A histidine sits on a strand surface of the target, a YokE-like PH domain-containing protein from Virgisporangium, offering a ring that can both pack and hydrogen-bond. The surrounding site includes acidic side chains and loops bearing methionine, leucine and proline. The binder is a three-helix miniprotein of 75 residues.

Target sequence: MTRGKKLFEGVSHILEDGETIQHVVDGAYEVDGRSARHGLVVATDRRLLLYALSIYGKHEVDSFSYGSIASFEQSRGLMGGSMSFATADTRATVKLIPPGSTFTRFCTWLHARIAPTPTPVQAQA

Starting binder sequence: MDLKRYLLEMDDYFRRLWDLASSGSPDPRRFRYYFSRFLELTDFIEENADDSDERAMAAYKAAFARRFRRALARR

Co-folded model of the target and the binder:
């Protein structure tokens, strides 16, 4: 029996062929008003995953391709790091992120992947 | 050992931490108290759980709380 390996096997199982984990932070997160839960925020080369750490066996997963994320904000405060992001239909908030370089690198990765709305080029008259 | 009450209490203190982090005027003393209680419960569950997944989860959550508290103490 390996300590901790079972906790993260669910994340590996969800990855697509060739998909790689780039950054991970811990925190508390809430998606669309569902009760906040302790989980991992996993940035892969393709998408953002929210993976709930549940003691009663179910590991809930929320998945967001970078192209679907319309906004991303982050902040730091007395209660640690926070970030929020939204798609057309979904809003997620993460709080209680341990502050420091891991959180900073995570946010840098996301800013690079979540581009501003592009100017339409096909609509030129 | 039936750990259900302790697991529920652990989740309740974690929710209290979320509520404080979401408030406009979070009380630092209450924040430290809730973290302390959360950590005590995760340690208790780790020490007393018969199920290896429960122990591993509790250990991970305890390590999270310790990392978070250490990070907040740095200047």
């Amino acid at each position: 029996m390996t300590r901790g390996k079972k906790l993260f096997e669910g994340v590996s199982h969800i990855l697509e062929d060739g998909e790689t984990i780039q950054h991970v932070v811990d925190g508390a997160y809430e998606v669309d008003g569902r009760s906040a839960r302790h989980g991992l925020v996993v940035a892969t080369d393709r998408r953002l995953l929210l993976y709930a750490l549940s003691i009663y066996g179910k590991h809930e997963v929320d998945s967001f391709s970078y192209g679907s994320i319309a906004s991303f904000e982050q902040s730091r405060g007395l209660m640690g790091g926070s970030m929020s992001f939204a798609t057309a239909d979904t809003r997620a908030t993460v709080k209680l992120i341990p502050p420091g370089s891991t959180f900073t690198r995570f946010c840098t990765w996301l800013h690079a992947r979540i581009a501003p709305t592009p100017t339409p080029v096909q609509a030129q008259a | 050992m039936d750990l259900k009450r302790y697991l529920l209490e652990m989740d309740d203190y974690f929710r209290r931490l979320w509520d404080l982090a979401s408030s406009g005027s979070p009380d630092p003393r209450r924040f430290r108290y809730y973290f302390s209680r959360f950590l005590e419960l995760t340690d208790f569950i780790e020490e007393n759980a018969d199920d290896s997944d429960e122990r591993a989860m509790a250990a991970y959550k305890a390590a999270f709380a310790r990392r978070f508290r250490r990070a907040l103490a740095r200047r």

The histidine is target H38, and the binder meets it with helices 1 and 3. Every structure and binding effect here comes from computation rather than measurement. Each mutant is made from, and compared with, the best binder so far, called the parent.

Binder R67, on helix 3, forms a salt bridge with target D26. The binder is changed by R67Y, and what follows is a large predicted impairment of binding. The mutant cannot be placed reliably on the target. Tyrosine has no positive charge to offer the aspartate, which probably explains the loss.

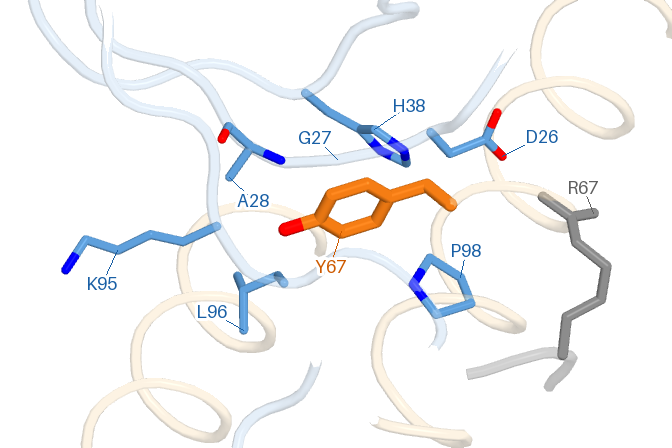
R67Y laid onto the parent's pose, with the old side chain gray, the new one orange, and target residues including D26 and H38 blue. Dashes in these pictures mark polar contacts in a single prediction; the description keeps to bonds found in a majority of the models.

A21S, F68N and A71L come together. A21 touches target M79, K95 and L96; F68 lies against target M79, G80 and L96 through P99; A71 meets target P99. In this mutant, the modelled hold on the target is far weaker, and no dependable arrangement emerges. A polar asparagine may suit these nonpolar loops poorly, but its effect is not isolated.

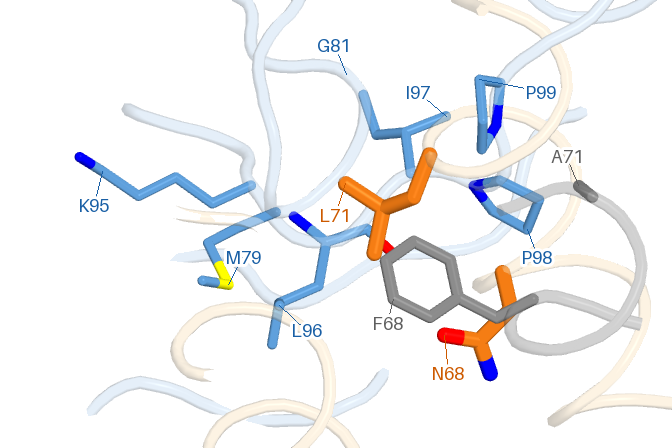
F68N and A71L laid onto the parent's pose near target M79, L96 and P99.

E54A shortens a helix 3 glutamate resting against target I55. Its computed effect on binding is about nil, and the parent is kept. Alanine only grazes the isoleucine, suggesting that this contact contributes little.

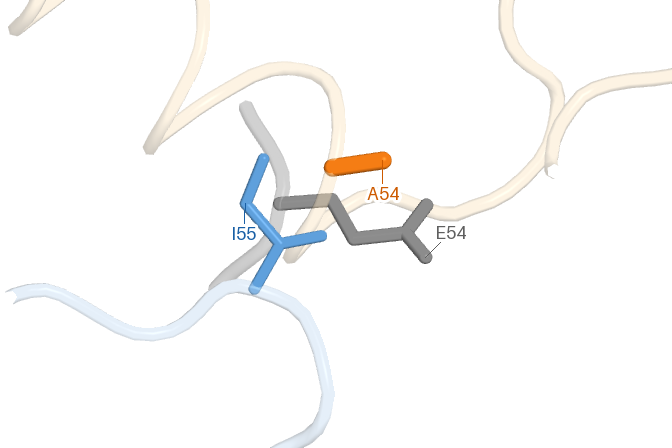
E54A beside target I55.

Consider F64H, at a helix 3 ring that contacts target D26, H38 and P98. Relative to the parent, predicted affinity is greatly lowered. Yet the histidine keeps those neighbors, adds target G27, and hydrogen-bonds to target H38 and the L96 backbone. Binder Y60 gains a bond to the target G39 backbone, while binder K61 loses its bond to target H38. The new bonds perhaps fail to repay the cost of taking a polar ring out of water.

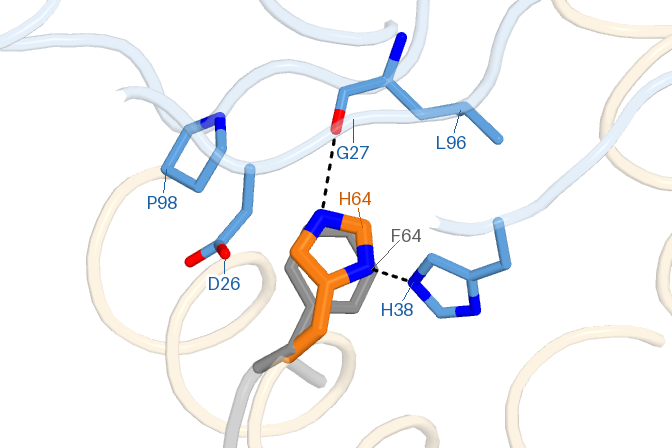
F64H among target D26, H38, L96 and P98.

Y60L replaces a helix 3 tyrosine that touches target L7, F8, L40 and L53 and hydrogen-bonds to target D26. The mutant is predicted to be on par with the parent, which stays. Leucine contacts target L7, H38 and L40, so nonpolar packing may suffice here without the hydrogen bond.

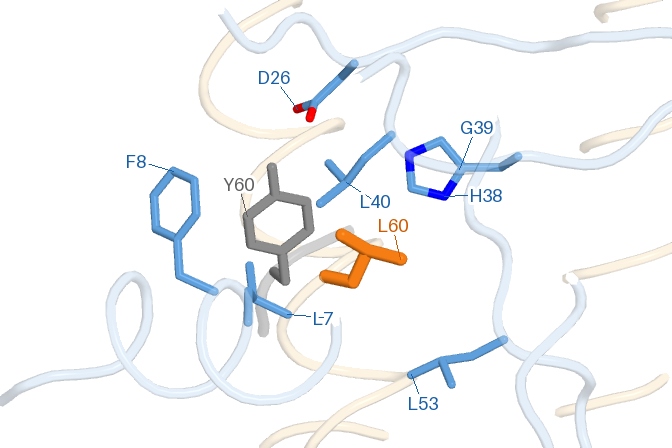
Y60L near target L7, D26, H38 and L40.

R55, also on binder helix 3, has no lasting contact with the target. After R55I, the binder is expected to bind far more loosely, and its placement becomes uncertain. The interface contacts do not explain this result.

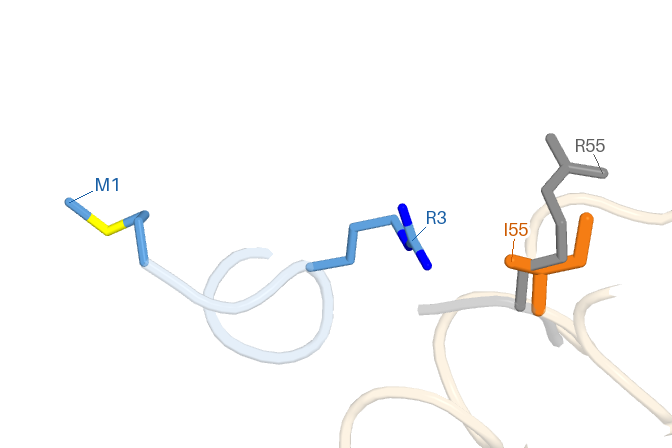
R55I with target M1 and R3.

The binder is next changed by S22T, M57A and F68V. S22 brushes target K95, M57 lies against target L53 and I55, and F68 spans the target loops bearing M79 and L96. What follows is a severe predicted impairment, with no reliable model of the complex. Shrinking two nonpolar side chains plausibly removes packing, though no single mutation can be blamed.

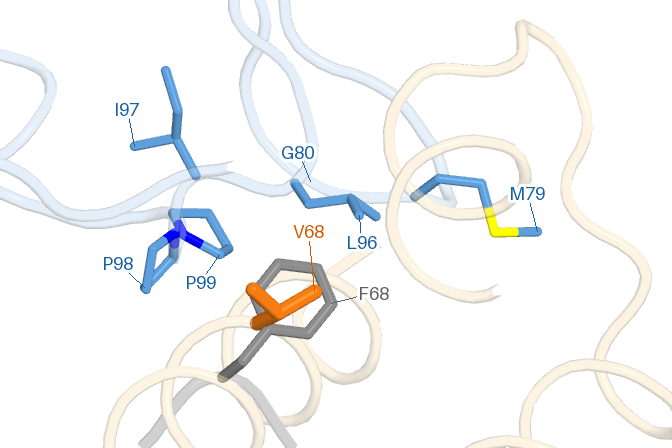
F68V laid onto the parent's pose near target M79, L96 and P98.

W18Y, A56L and K61Y are combined. W18, on helix 1, covers target A28, Y29, E30, A36, T93 and K95; A56 grazes target G4; K61 hydrogen-bonds to target H38. This mutant's computed hold is much weaker. Y18 bonds to target E30 and L56 reaches target K6, but Y61 merely rests against target H38, and binder Y60 loses its bond to target D26. The two lost hydrogen bonds may contribute.

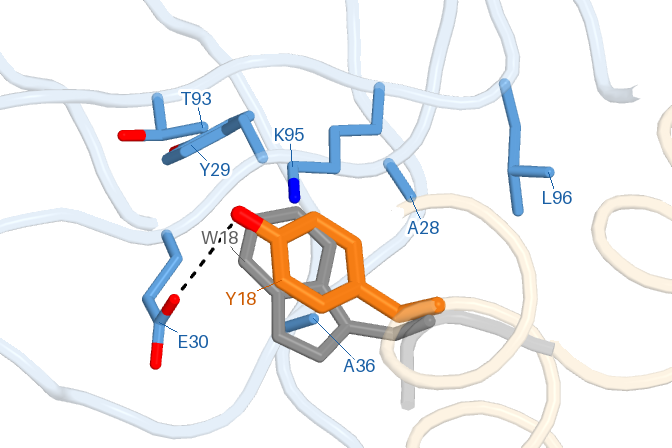
W18Y near target A28, E30, A36 and K95.

R15A removes a helix 1 arginine with no steady partner on the target. The predicted effect is essentially null, and the parent remains. Alanine finds no partner either, so the arginine appears dispensable.

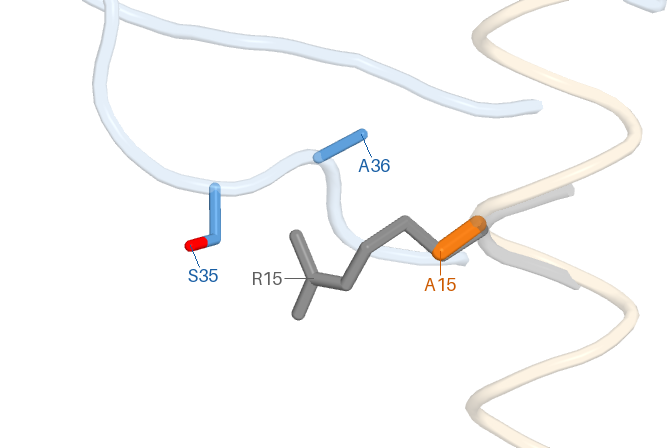
R15A with target S35 and A36.

Consider W18V, which removes the broad ring lying across target A28, E30, K95 and their neighbors. Modelled affinity is lowered relative to the parent. Valine reaches only target A28 and L96, and the binder shifts, making some new contacts but parting its F14, A21 and P26 from target A28, K95 and M79, respectively. Valine seems too small to keep helix 1 seated as before.

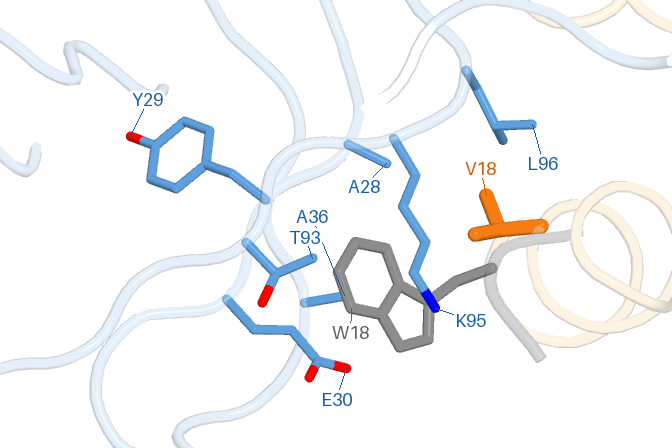
W18V near target A28, E30, K95 and L96.

W18Y now alters that same tryptophan and its broad contact, with no accompanying mutation. Binding is predicted to be tighter, and this mutant becomes the parent. Tyrosine retains target A28, E30, A36 and K95 and adds a hydrogen bond to the glutamate. It probably succeeds by pairing the aromatic surface that valine lacks with a well-placed hydroxyl. The earlier triple mutant's loss therefore points to A56L, K61Y or both.

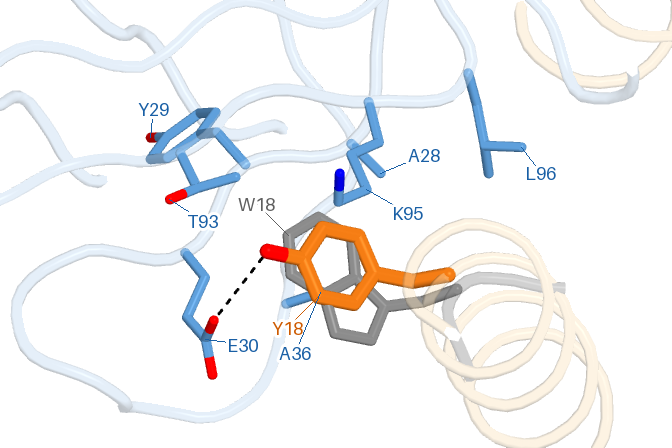
W18Y alongside target A28, E30, A36 and K95.

Binder F14, one helical turn away, contacts target A28, H38 and L96. After F14S, the binder is expected to bind much more loosely. Serine scarcely reaches target H38, binder Y18 loses its bond to target E30, and binder D19 comes near that similarly charged glutamate. The phenyl ring appears both to cover the site and to help position its neighbors.

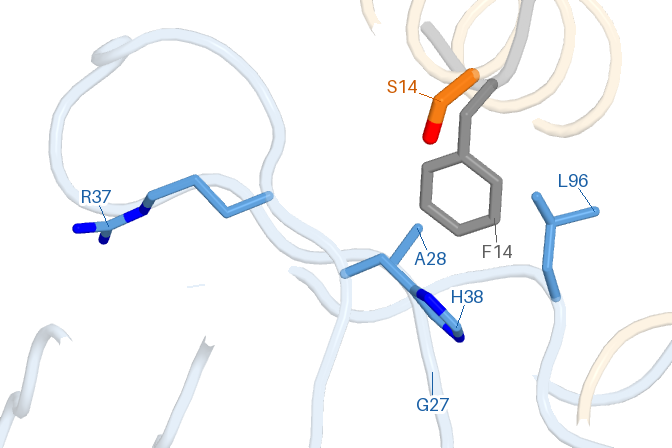
F14S near target A28, H38 and L96.

The binder is changed by Y6R, E46R and M57N. Of the old residues, only M57 consistently touches the target, at L53 and I55. What follows is a predicted impairment. N57 bonds to the target S54 backbone but gives up target I55, R46 approaches the positive target R3, and R6 has no steady contact. Lost packing and charge repulsion are both plausible causes.

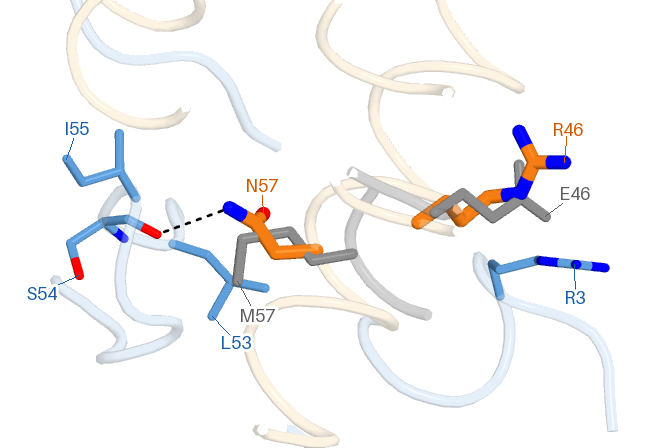
M57N and E46R with target R3, L53, S54 and I55.

A21D puts a carboxylate where a helix 1 methyl group nestles among target M79, K95 and L96. In this mutant, the modelled hold is weaker. Aspartate keeps only target L96, although binder S22 gains a bond to target K95 and binder P26 reaches target L78. Despite the nearby lysine, this niche probably prefers a small nonpolar group.

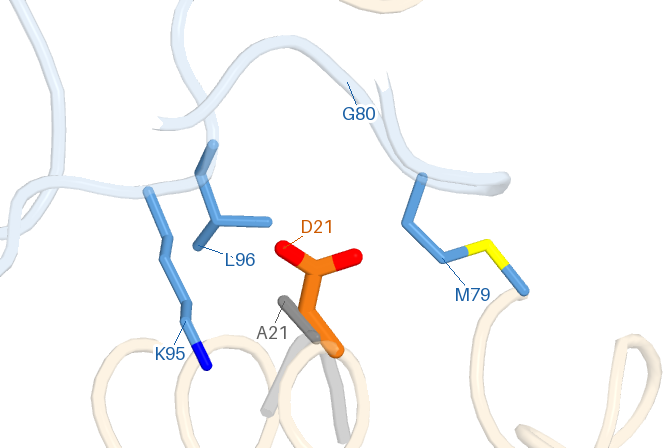
A21D among target M79, K95 and L96.

F14S, F38L and F68M replace three phenylalanines. F14 contacts target A28, H38 and L96; F38, on helix 2, grazes target H38; F68 bridges the target's M79 and L96 loops. The computed effect is strongly unfavorable, and the binder's position is unresolved. F14S was very costly alone and could account for this, leaving the other two effects unknown.

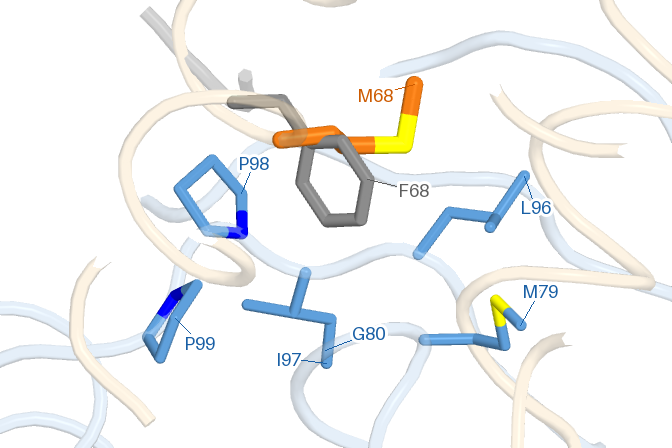
F68M laid onto the parent's pose near target M79, L96 and P98.

Consider R75Q, at the binder's C terminus, where the arginine lies close to target R76. Predicted affinity is raised, and the mutant becomes the parent, carrying W18Y with it. Glutamine hydrogen-bonds to the target G77 backbone and rests on target P99. It likely helps by exchanging repulsion between positive charges for a neutral polar contact.

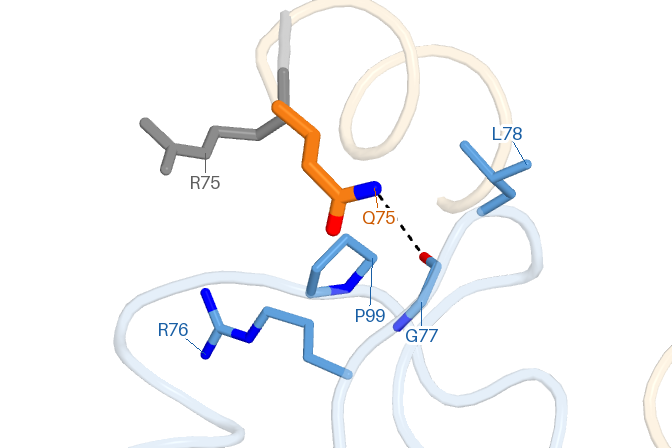
R75Q near target R76, G77 and P99.

L8F, F31Y and A71M come together. L8 has no regular target contact, F31 on helix 2 touches target M79 and L96, and A71 meets target P98 and P99. The mutant is predicted to be looser than the parent. F8 finds no partner, Y31 loses target L96, and M71 loses target P98. The salt bridge from binder R67 to target D26 also disappears. Added bulk may disturb the fit, though the mutations cannot be separated.

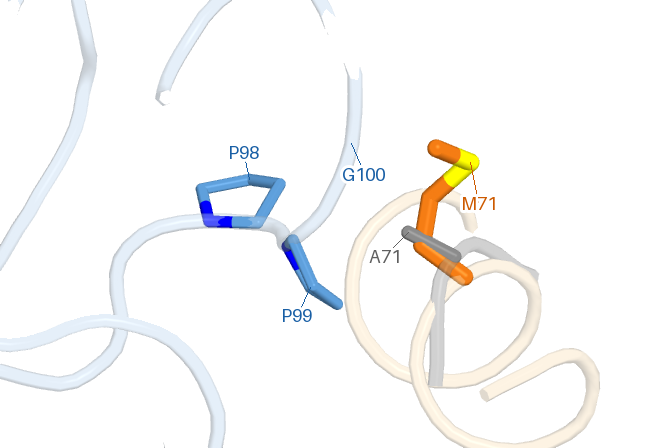
A71M beside target P98, P99 and G100.

Binder R15 brushes target S35 in this parent, D19 lacks a steady contact, and A59 touches target R3. After R15Q, D19R and A59G, the binder is expected to bind more tightly, and all three are kept. Q15 lies against target A36 and bonds to its backbone, while R19 and G59 have no lasting partners. Binder M10 gains target I55, and binder F14 trades target L96 for A36 and R37. The new bond may help, but the credit belongs to the set.

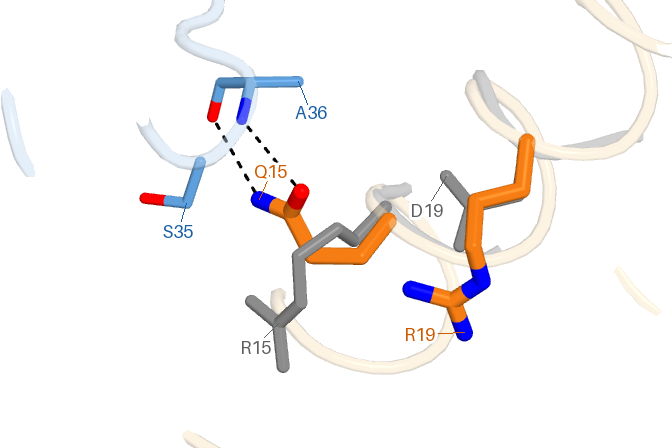
R15Q and D19R with target S35 and A36.

The best design overall carries R15Q, W18Y, D19R, A59G and R75Q. It is predicted to bind far better than the starting binder, with a confidently modelled interface.

Final binder sequence: MDLKRYLLEMDDYFQRLYRLASSGSPDPRRFRYYFSRFLELTDFIEENADDSDERAMAGYKAAFARRFRRALARQ

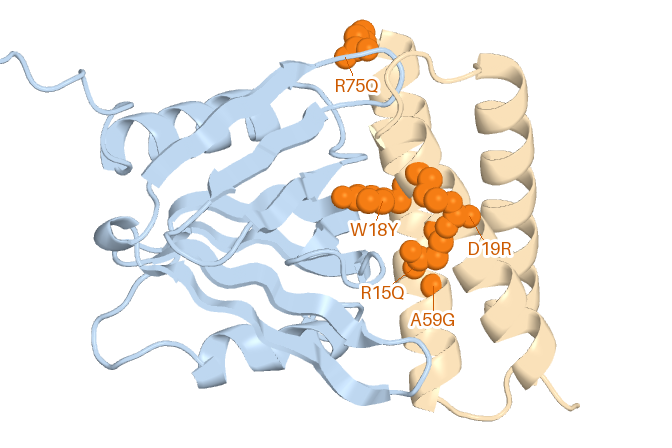
The final complex, with the target pale blue, the binder pale orange, and side chains that differ from the start as orange spheres.

The predictions favor an aromatic core: binder F14 and F64 against target H38, and binder Y18 bonding to target E30. Binder F68 and M57 appear to extend the nonpolar packing, though both were changed only alongside other residues. Around this core, the favored binder has a positive charge at 67 for target D26, a small nonpolar residue at 21, and a neutral hydrogen-bonding side chain at 75, and perhaps at 15, to meet the target backbone. Binder position 54 tolerates alanine, and 60 tolerates leucine.

The same predictions argue against small side chains at binder positions 14 and 18, a polar ring at 64, an acid at 21, and positive charge beside target R76. They also disfavor isoleucine in place of binder R55, so a residue without a steady target contact is not necessarily free to change.